# Mutating a nanobody against a barstar domain protein

Our target was a barstar (barnase inhibitor) domain-containing protein from Capnocytophaga, possibly just one domain of it.

Target sequence: MSTYIRKNALEFHVDLRNVNNERAFLSKMKETFALPDYFGYTLDGLDDCMQSLDWIEHQHVLAKFYHLDDLREHNEALYGEIRKSLDLYRTYWAGNPDPDKNVQFEY

Starting nanobody, numbered sequentially along the chain: EVQLVESGGGQVETGGSLRLSCQASGSISSIRLVAWFRQRPGKEREFVATIFIGDGDATYGSSVKGRFTISRDNAKSTVYLQMNSLKPEDTAVYYCYAALDFGQSWGQGTQVTVSS

Here is the predicted structure of the unmutated complex.
Amino acid sequence: MSTYIRKNALEFHVDLRNVNNERAFLSKMKETFALPDYFGYTLDGLDDCMQSLDWIEHQHVLAKFYHLDDLREHNEALYGEIRKSLDLYRTYWAGNPDPDKNVQFEY
Amino acid sequence: EVQLVESGGGQVETGGSLRLSCQASGSISSIRLVAWFRQRPGKEREFVATIFIGDGDATYGSSVKGRFTISRDNAKSTVYLQMNSLKPEDTAVYYCYAALDFGQSWGQGTQVTVSS
Repeated sequence: MSTYIRKNALEFHVDLRNVNNERAFLSKMKETFALPDYFGYTLDGLDDCMQSLDWIEHQHVLAKFYHLDDLREHNEALYGEIRKSLDLYRTYWAGNPDPDKNVQFEY
Repeated sequence: EVQLVESGGGQVETGGSLRLSCQASGSISSIRLVAWFRQRPGKEREFVATIFIGDGDATYGSSVKGRFTISRDNAKSTVYLQMNSLKPEDTAVYYCYAALDFGQSWGQGTQVTVSS
């Protein structure tokens, strides 16, 4: 179970241990965040979705990513891609771009 | 531990250009990316652009794409926002932001005013 509700926040939990390539990462994100049907399994498409989150109605969202550091030793290129995406999403939401939605990323 | 100082704001006519600067000091080796945000009158703060310090890869908000360019000069620890074809709706306080290895830092903001 990758989605939890706790006091005032909807939590998403992404376990990266079995993510060994870009498509596996995109599929994990699709499943975990229930990305819309128009999601085309590209990093650009993921960026668009993660900087919108408009299908998620909760006001407070917390996205937690686990075992990202494990990738650095075994797949540095994929680690770099994923870390870069997460840095971007955390940055986008740090500016409070939506008065009705607060989104935090932990990784 | 990282300080950000914006400069280059001011008043300009519609269709004009301005260049904003964000100079970083302190533990600058910890900076992963720098971004610009803005807060228009009566609106929430919004994402404008970001640049990754390591490779220069840049991303833009839809309202500024094609008109604004973010760039870096790592030797000067400075990030720039070139704003062209300015419109009255670009009037805002512009903030520099840095994402660090751990944590983040915000500048104090610089006012941009675009007159008709």

Every structure and binding outcome here is a computed prediction, with no experimental measurement behind it.

## F52W

Let's begin in the binder's CDR2, where F52 lay against the target's K84 and D87. For predicted binding, F52W was harmful. The tryptophan stayed on K84 but traded D87 for L88, so the larger ring may have had to sit less comfortably. We kept the starting design.

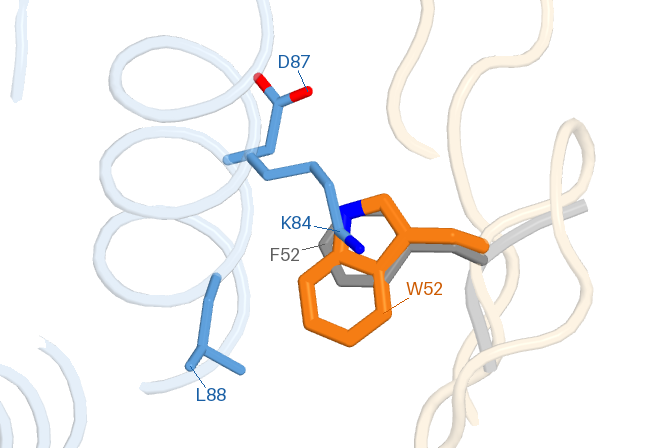
F52W beside the target's K84, D87 and L88, with the old side chain gray, the new one orange and target residues blue. These views use one predicted model apiece and draw its polar contacts as dashes; the text follows the consensus of the predictions, so the two can differ.

## L100V

Over in CDR3, the binder's L100 only grazed the target's R90. In the L100V variant, predicted recognition of the target was far poorer, and the complex could not be modelled reliably. So light a contact hardly explains this; perhaps leucine helped shape the loop. The mutation was dropped.

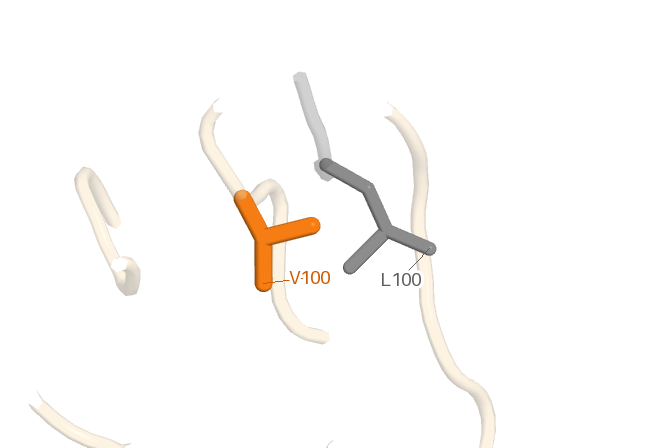
L100V, with no target residue close enough to be drawn.

## T59E

Back in CDR2, the binder's T59 just brushed the target's L88. T59E strengthened predicted binding. The glutamate rested against L88, although it also brought its negative charge near the target's D47. Presumably the better packing of a longer side chain outweighed that repulsion. This became the best design so far, and we carried E59 forward.

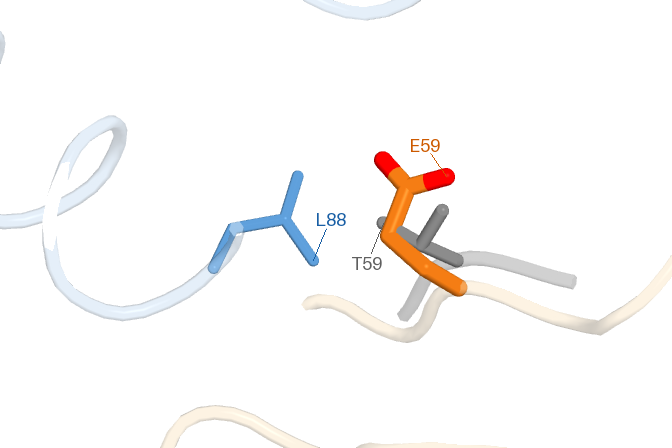
T59E beside the target's L88.

## L33G

The binder's L33, in CDR1, sat against D87 and T91 on a target helix. With L33G, the binder was expected to grip much more loosely than the best design so far, and no dependable binding arrangement emerged. Glycine has no side chain, so it probably left a cavity and loosened the backbone. Leucine stayed.

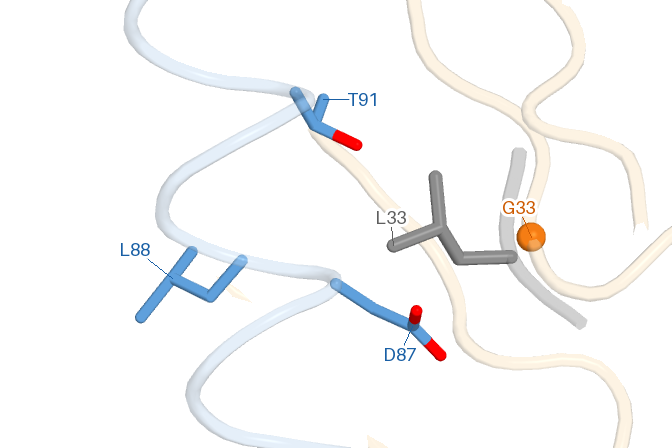
L33G near the target's D87, L88 and T91.

## R32S

Next door, the binder's R32 formed a salt bridge with the target's D87 and lay along both D87 and R83, despite sharing R83's positive charge. We evaluated R32S, which badly hurt predicted binding. Serine offered only a hydrogen bond to D87, and elsewhere the binder's E44 lost contact with the target's P99. A short, neutral side chain apparently could not replace arginine's reach and charge, so we kept R32.

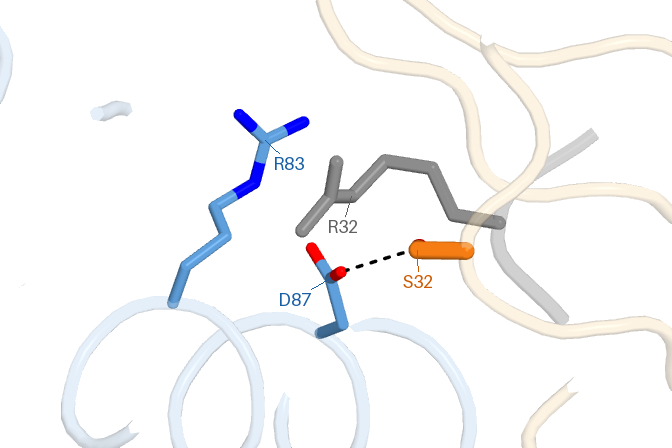
R32S with the target's R83 and D87.

## D55Q

In CDR2, the binder's D55 made a salt bridge with the target's K84. With D55Q, predicted affinity went down. Glutamine is polar but uncharged, and it made only glancing contact with the lysine. The lost charge pairing was the likely cost, and D55 remained.

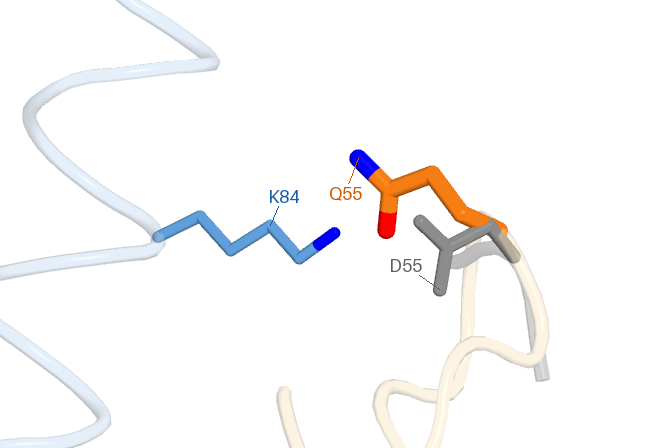
D55Q beside the target's K84.

## D55G

D55G removed that same binder side chain, the partner of the target's K84, altogether. For predicted binding, it was very harmful, leaving no trustworthy model of the complex. Like glutamine, glycine gave up the charge, and it may also have made the loop too flexible. We set it aside.

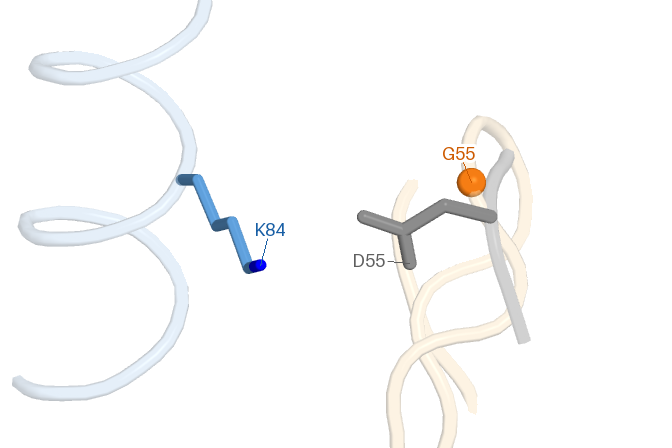
D55G near the target's K84.

## R32N

We returned to the binder's R32, which lay along the target's R83 and bridged to D87. In the R32N variant, predicted recognition was poorer. Asparagine hydrogen-bonded to D87; the binder's L100 gained a backbone hydrogen bond to the target's R83, while its E44 came away from the target's P99. Those hydrogen bonds seemed to compensate only partly for the arginine, which stayed.

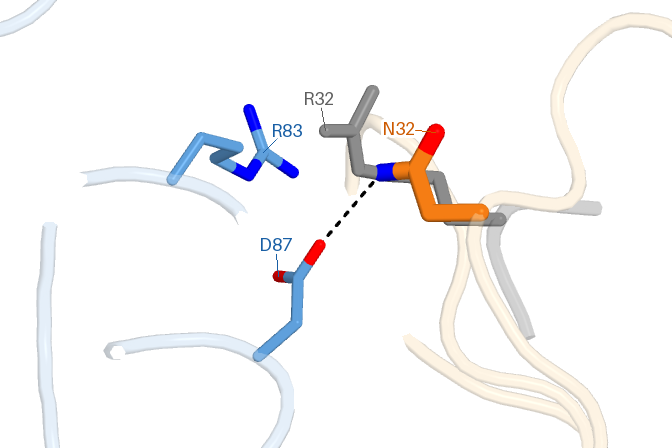
R32N with the target's R83 and D87.

## R32E

What about reversing the charge? The binder's R32 was attracted to the target's D87 and repelled by R83. R32E weakened predicted binding. Glutamate lay against R83 and formed a salt bridge with it, but now faced a like charge in D87. Pairing with D87 appeared to be the better bargain, so R32 was retained.

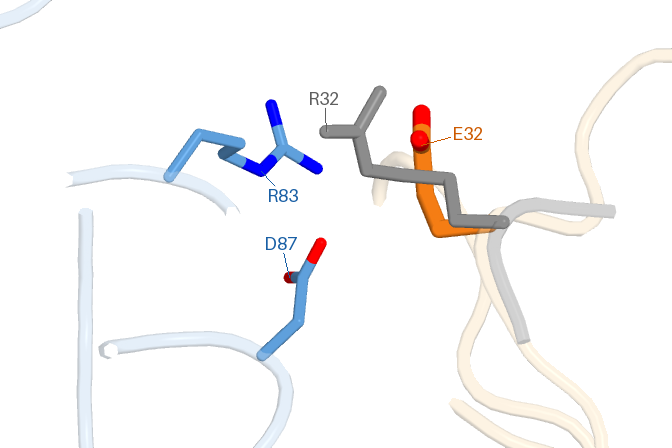
R32E with the target's R83 and D87.

## D101I

In CDR3, the binder's D101 was linked to the target's R83 by a backbone hydrogen bond. Once D101I was made, the expected grip was far looser than that of the best design so far, and the binder could not be placed with confidence. A branched, greasy side chain may have distorted the loop or been unwelcome beside an arginine. We kept the aspartate.

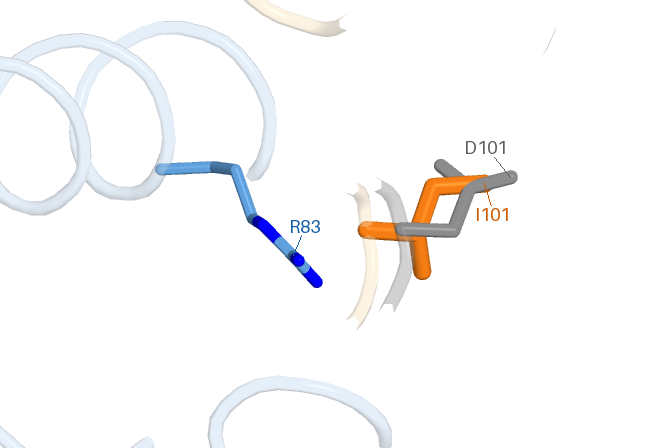
D101I near the target's R83.

## L100N

In the best design so far, the binder's L100 lightly touched the target's R83 and R90. We evaluated L100N, which hurt predicted binding. Asparagine kept only the faint contact with R90. The binder's R32 now sat near that like-charged target residue, and its E44 lost the target's P99. Together with the valine result, this suggested that leucine helped position its surroundings, and it stayed.

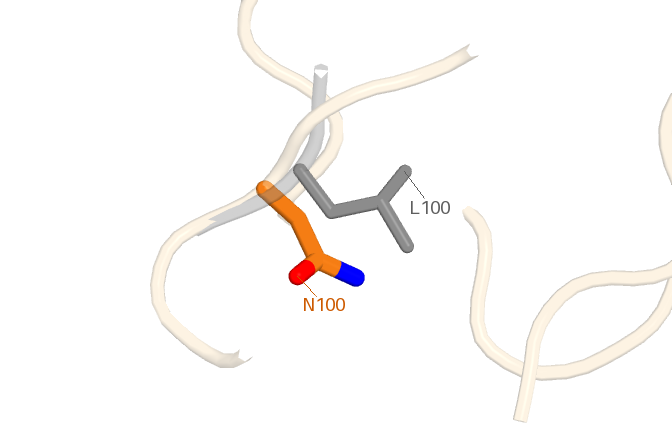
L100N, with no target residue near enough to appear.

## F52L

By this point, the binder's F52 rested on the target's K84 alone. With F52L, predicted affinity fell sharply, and no convincing bound structure was found. A flat ring can lie along the hydrocarbon stem of a lysine, and phenylalanine seemed to fit where both smaller leucine and larger tryptophan did less well. F52 remained.

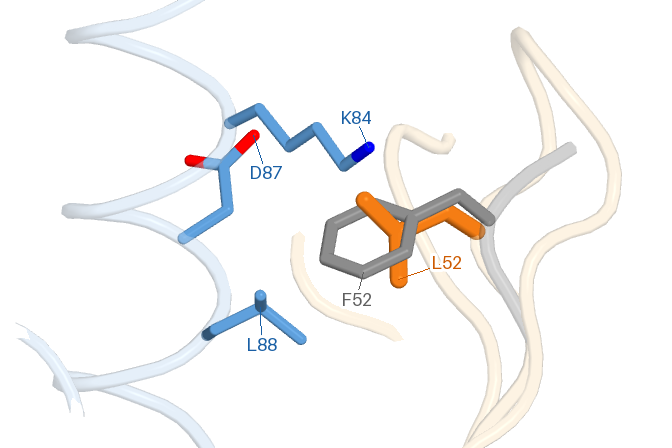
F52L near the target's K84, D87 and L88.

## Y97H

At the base of CDR3, the binder's Y97 leaned on the target's T91 and A94. For predicted binding, Y97H was essentially inconsequential. Histidine held on to T91 but lost A94, suggesting that the contact with A94 was not critical. With nothing gained, we did not adopt it.

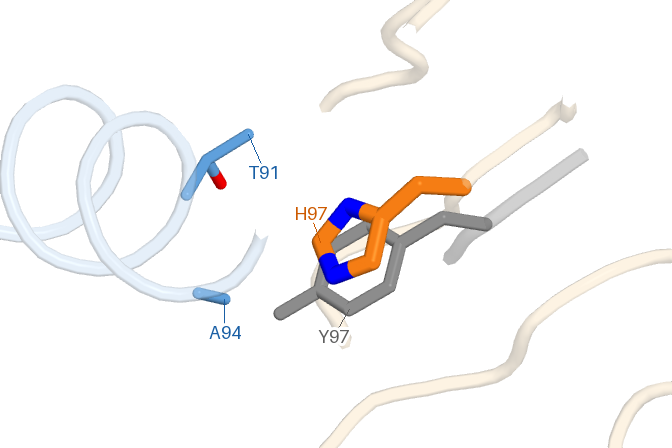
Y97H beside the target's T91 and A94.

## A99L

Further along CDR3, the binder's A99 scarcely reached the target's T91. In the A99L variant, predicted recognition was better. Leucine settled against the target's D87 and R90. Even charged residues have carbon stems, and the larger nonpolar side chain probably covered surface that alanine had left open. The design with E59 and L99 became the best so far.

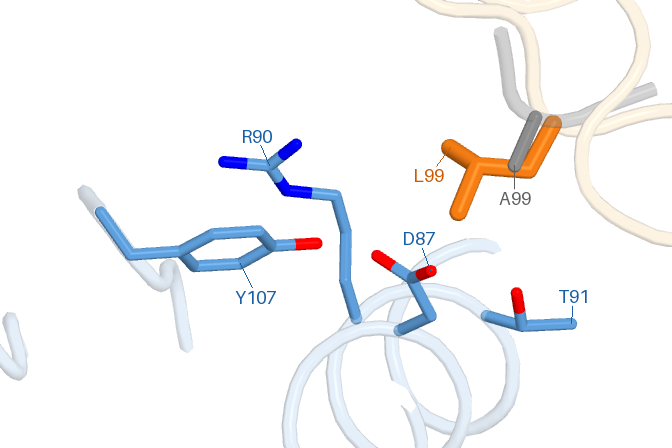
A99L among the target's D87, R90, T91 and Y107.

## R32D

On this new background, the binder's R32 still lay along the target's R83 and paired with D87. R32D greatly weakened predicted binding, and the complex had no reliable model. Aspartate would put a negative charge near D87, probably without glutamate's reach toward R83. Again we kept arginine.

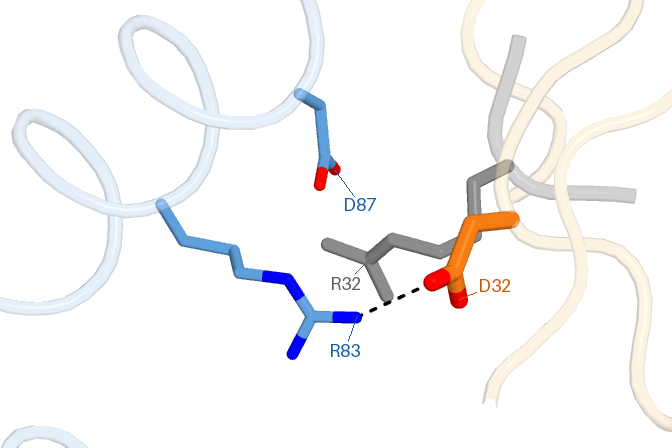
R32D near the target's R83 and D87.

## L99K

The binder's new L99 sat against the target's D87 and R90. With L99K, the binder was expected to hold on far more loosely than the best design so far, and its placement became uncertain. Lysine might in principle pair with D87, but partly burying a positive charge beside R90 was plausibly too costly. L99 stayed.

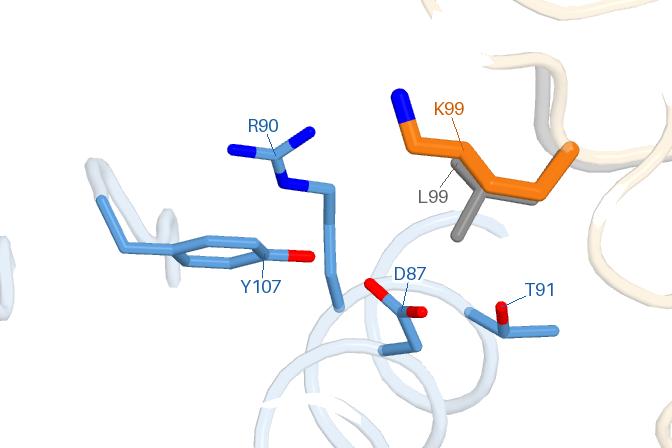
L99K near the target's D87, R90, T91 and Y107.

## Y97I

We came back to the binder's Y97, resting on the target's T91 and A94. We evaluated Y97I, which neither clearly helped nor hurt predicted binding. Isoleucine only skimmed those residues, and the binder's W106 lost the target's A94. However, the binder's F37 and L99 gained contact with the target's Y92 and T91 respectively, and its L100 made a backbone hydrogen bond to the target's R90. Gains and losses apparently balanced, and we did not carry it forward.

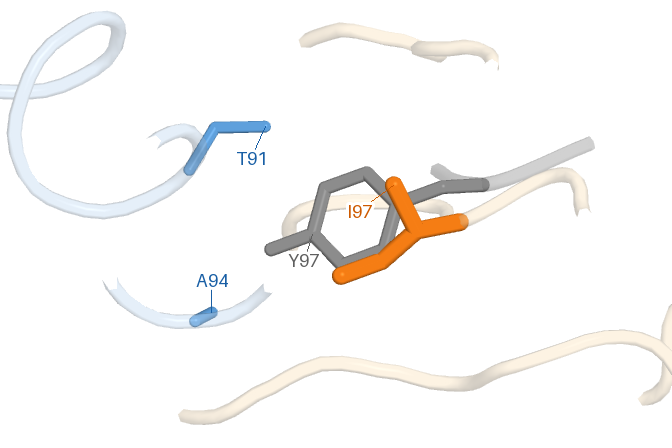
Y97I beside the target's T91 and A94.

## Y97F

Y97F removed just the hydroxyl from the binder's ring against the target's T91 and A94. Predicted affinity went up. Phenylalanine kept both contacts, although the binder's W106 came away from A94. The contacts alone don't explain the gain; perhaps a wholly nonpolar ring was easier to bury there. We kept F97.

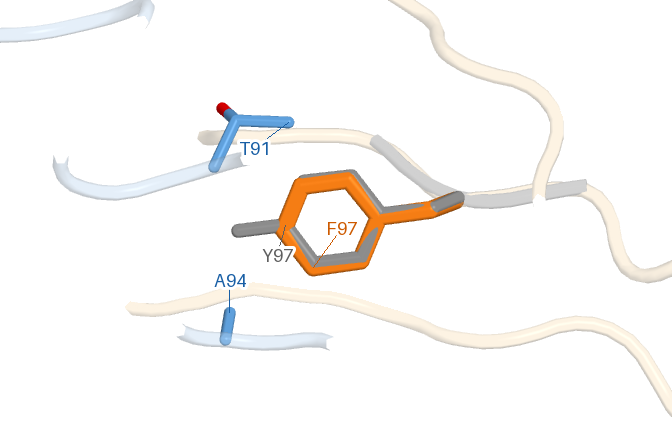
Y97F beside the target's T91 and A94.

## T59E, A99L and Y97F together

The best design overall carried these three mutations. It was predicted to bind far better than the starting nanobody, and its interface was modelled with confidence.

Final sequence: EVQLVESGGGQVETGGSLRLSCQASGSISSIRLVAWFRQRPGKEREFVATIFIGDGDAEYGSSVKGRFTISRDNAKSTVYLQMNSLKPEDTAVYYCFALLDFGQSWGQGTQVTVSS

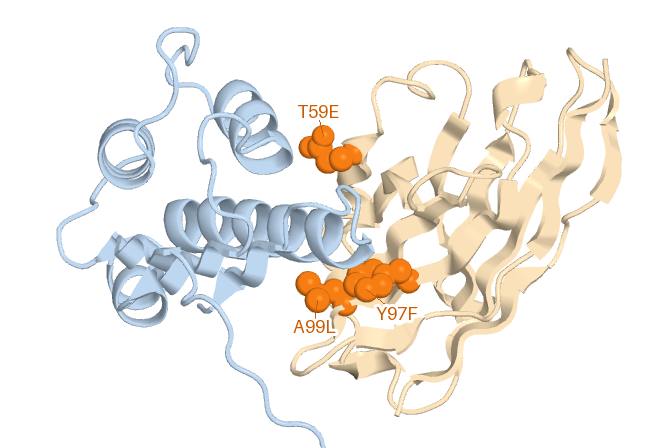
The final complex, with the target pale blue, the binder pale orange and the side chains that differ from the start as orange spheres.

So what does this target want? The predictions favor a binder that covers its helical face from R83 to G95, combining matched charges with nonpolar packing. At the charged end, they favor arginine at binder position 32 to pair with the target's D87, and aspartate at 55 and phenylalanine at 52 to meet the target's K84. The binder's D57 also paired with K84, though it was never varied. Glutamate at 59 was preferred to threonine, apparently for its reach to the target's L88.

Around the target's D87, R90 and T91, the predictions favor leucine at binder positions 33 and 99, with L100 and D101 preserved in CDR3. Position 97, facing the target's T91 and A94, was more forgiving, and phenylalanine did best. The binder's framework residues F37, E44, R45, F47 and W106 covered the target's stretch from T91 to P99, but their importance went untested.

The predictions argue against shortening the side chain or reversing the charge at binder position 32, neutralizing 55, resizing 52, putting glycine at 33 or placing lysine at 99. They also warn against valine or asparagine at 100 and isoleucine at 101, where modest contacts with the target concealed large sensitivities to mutation.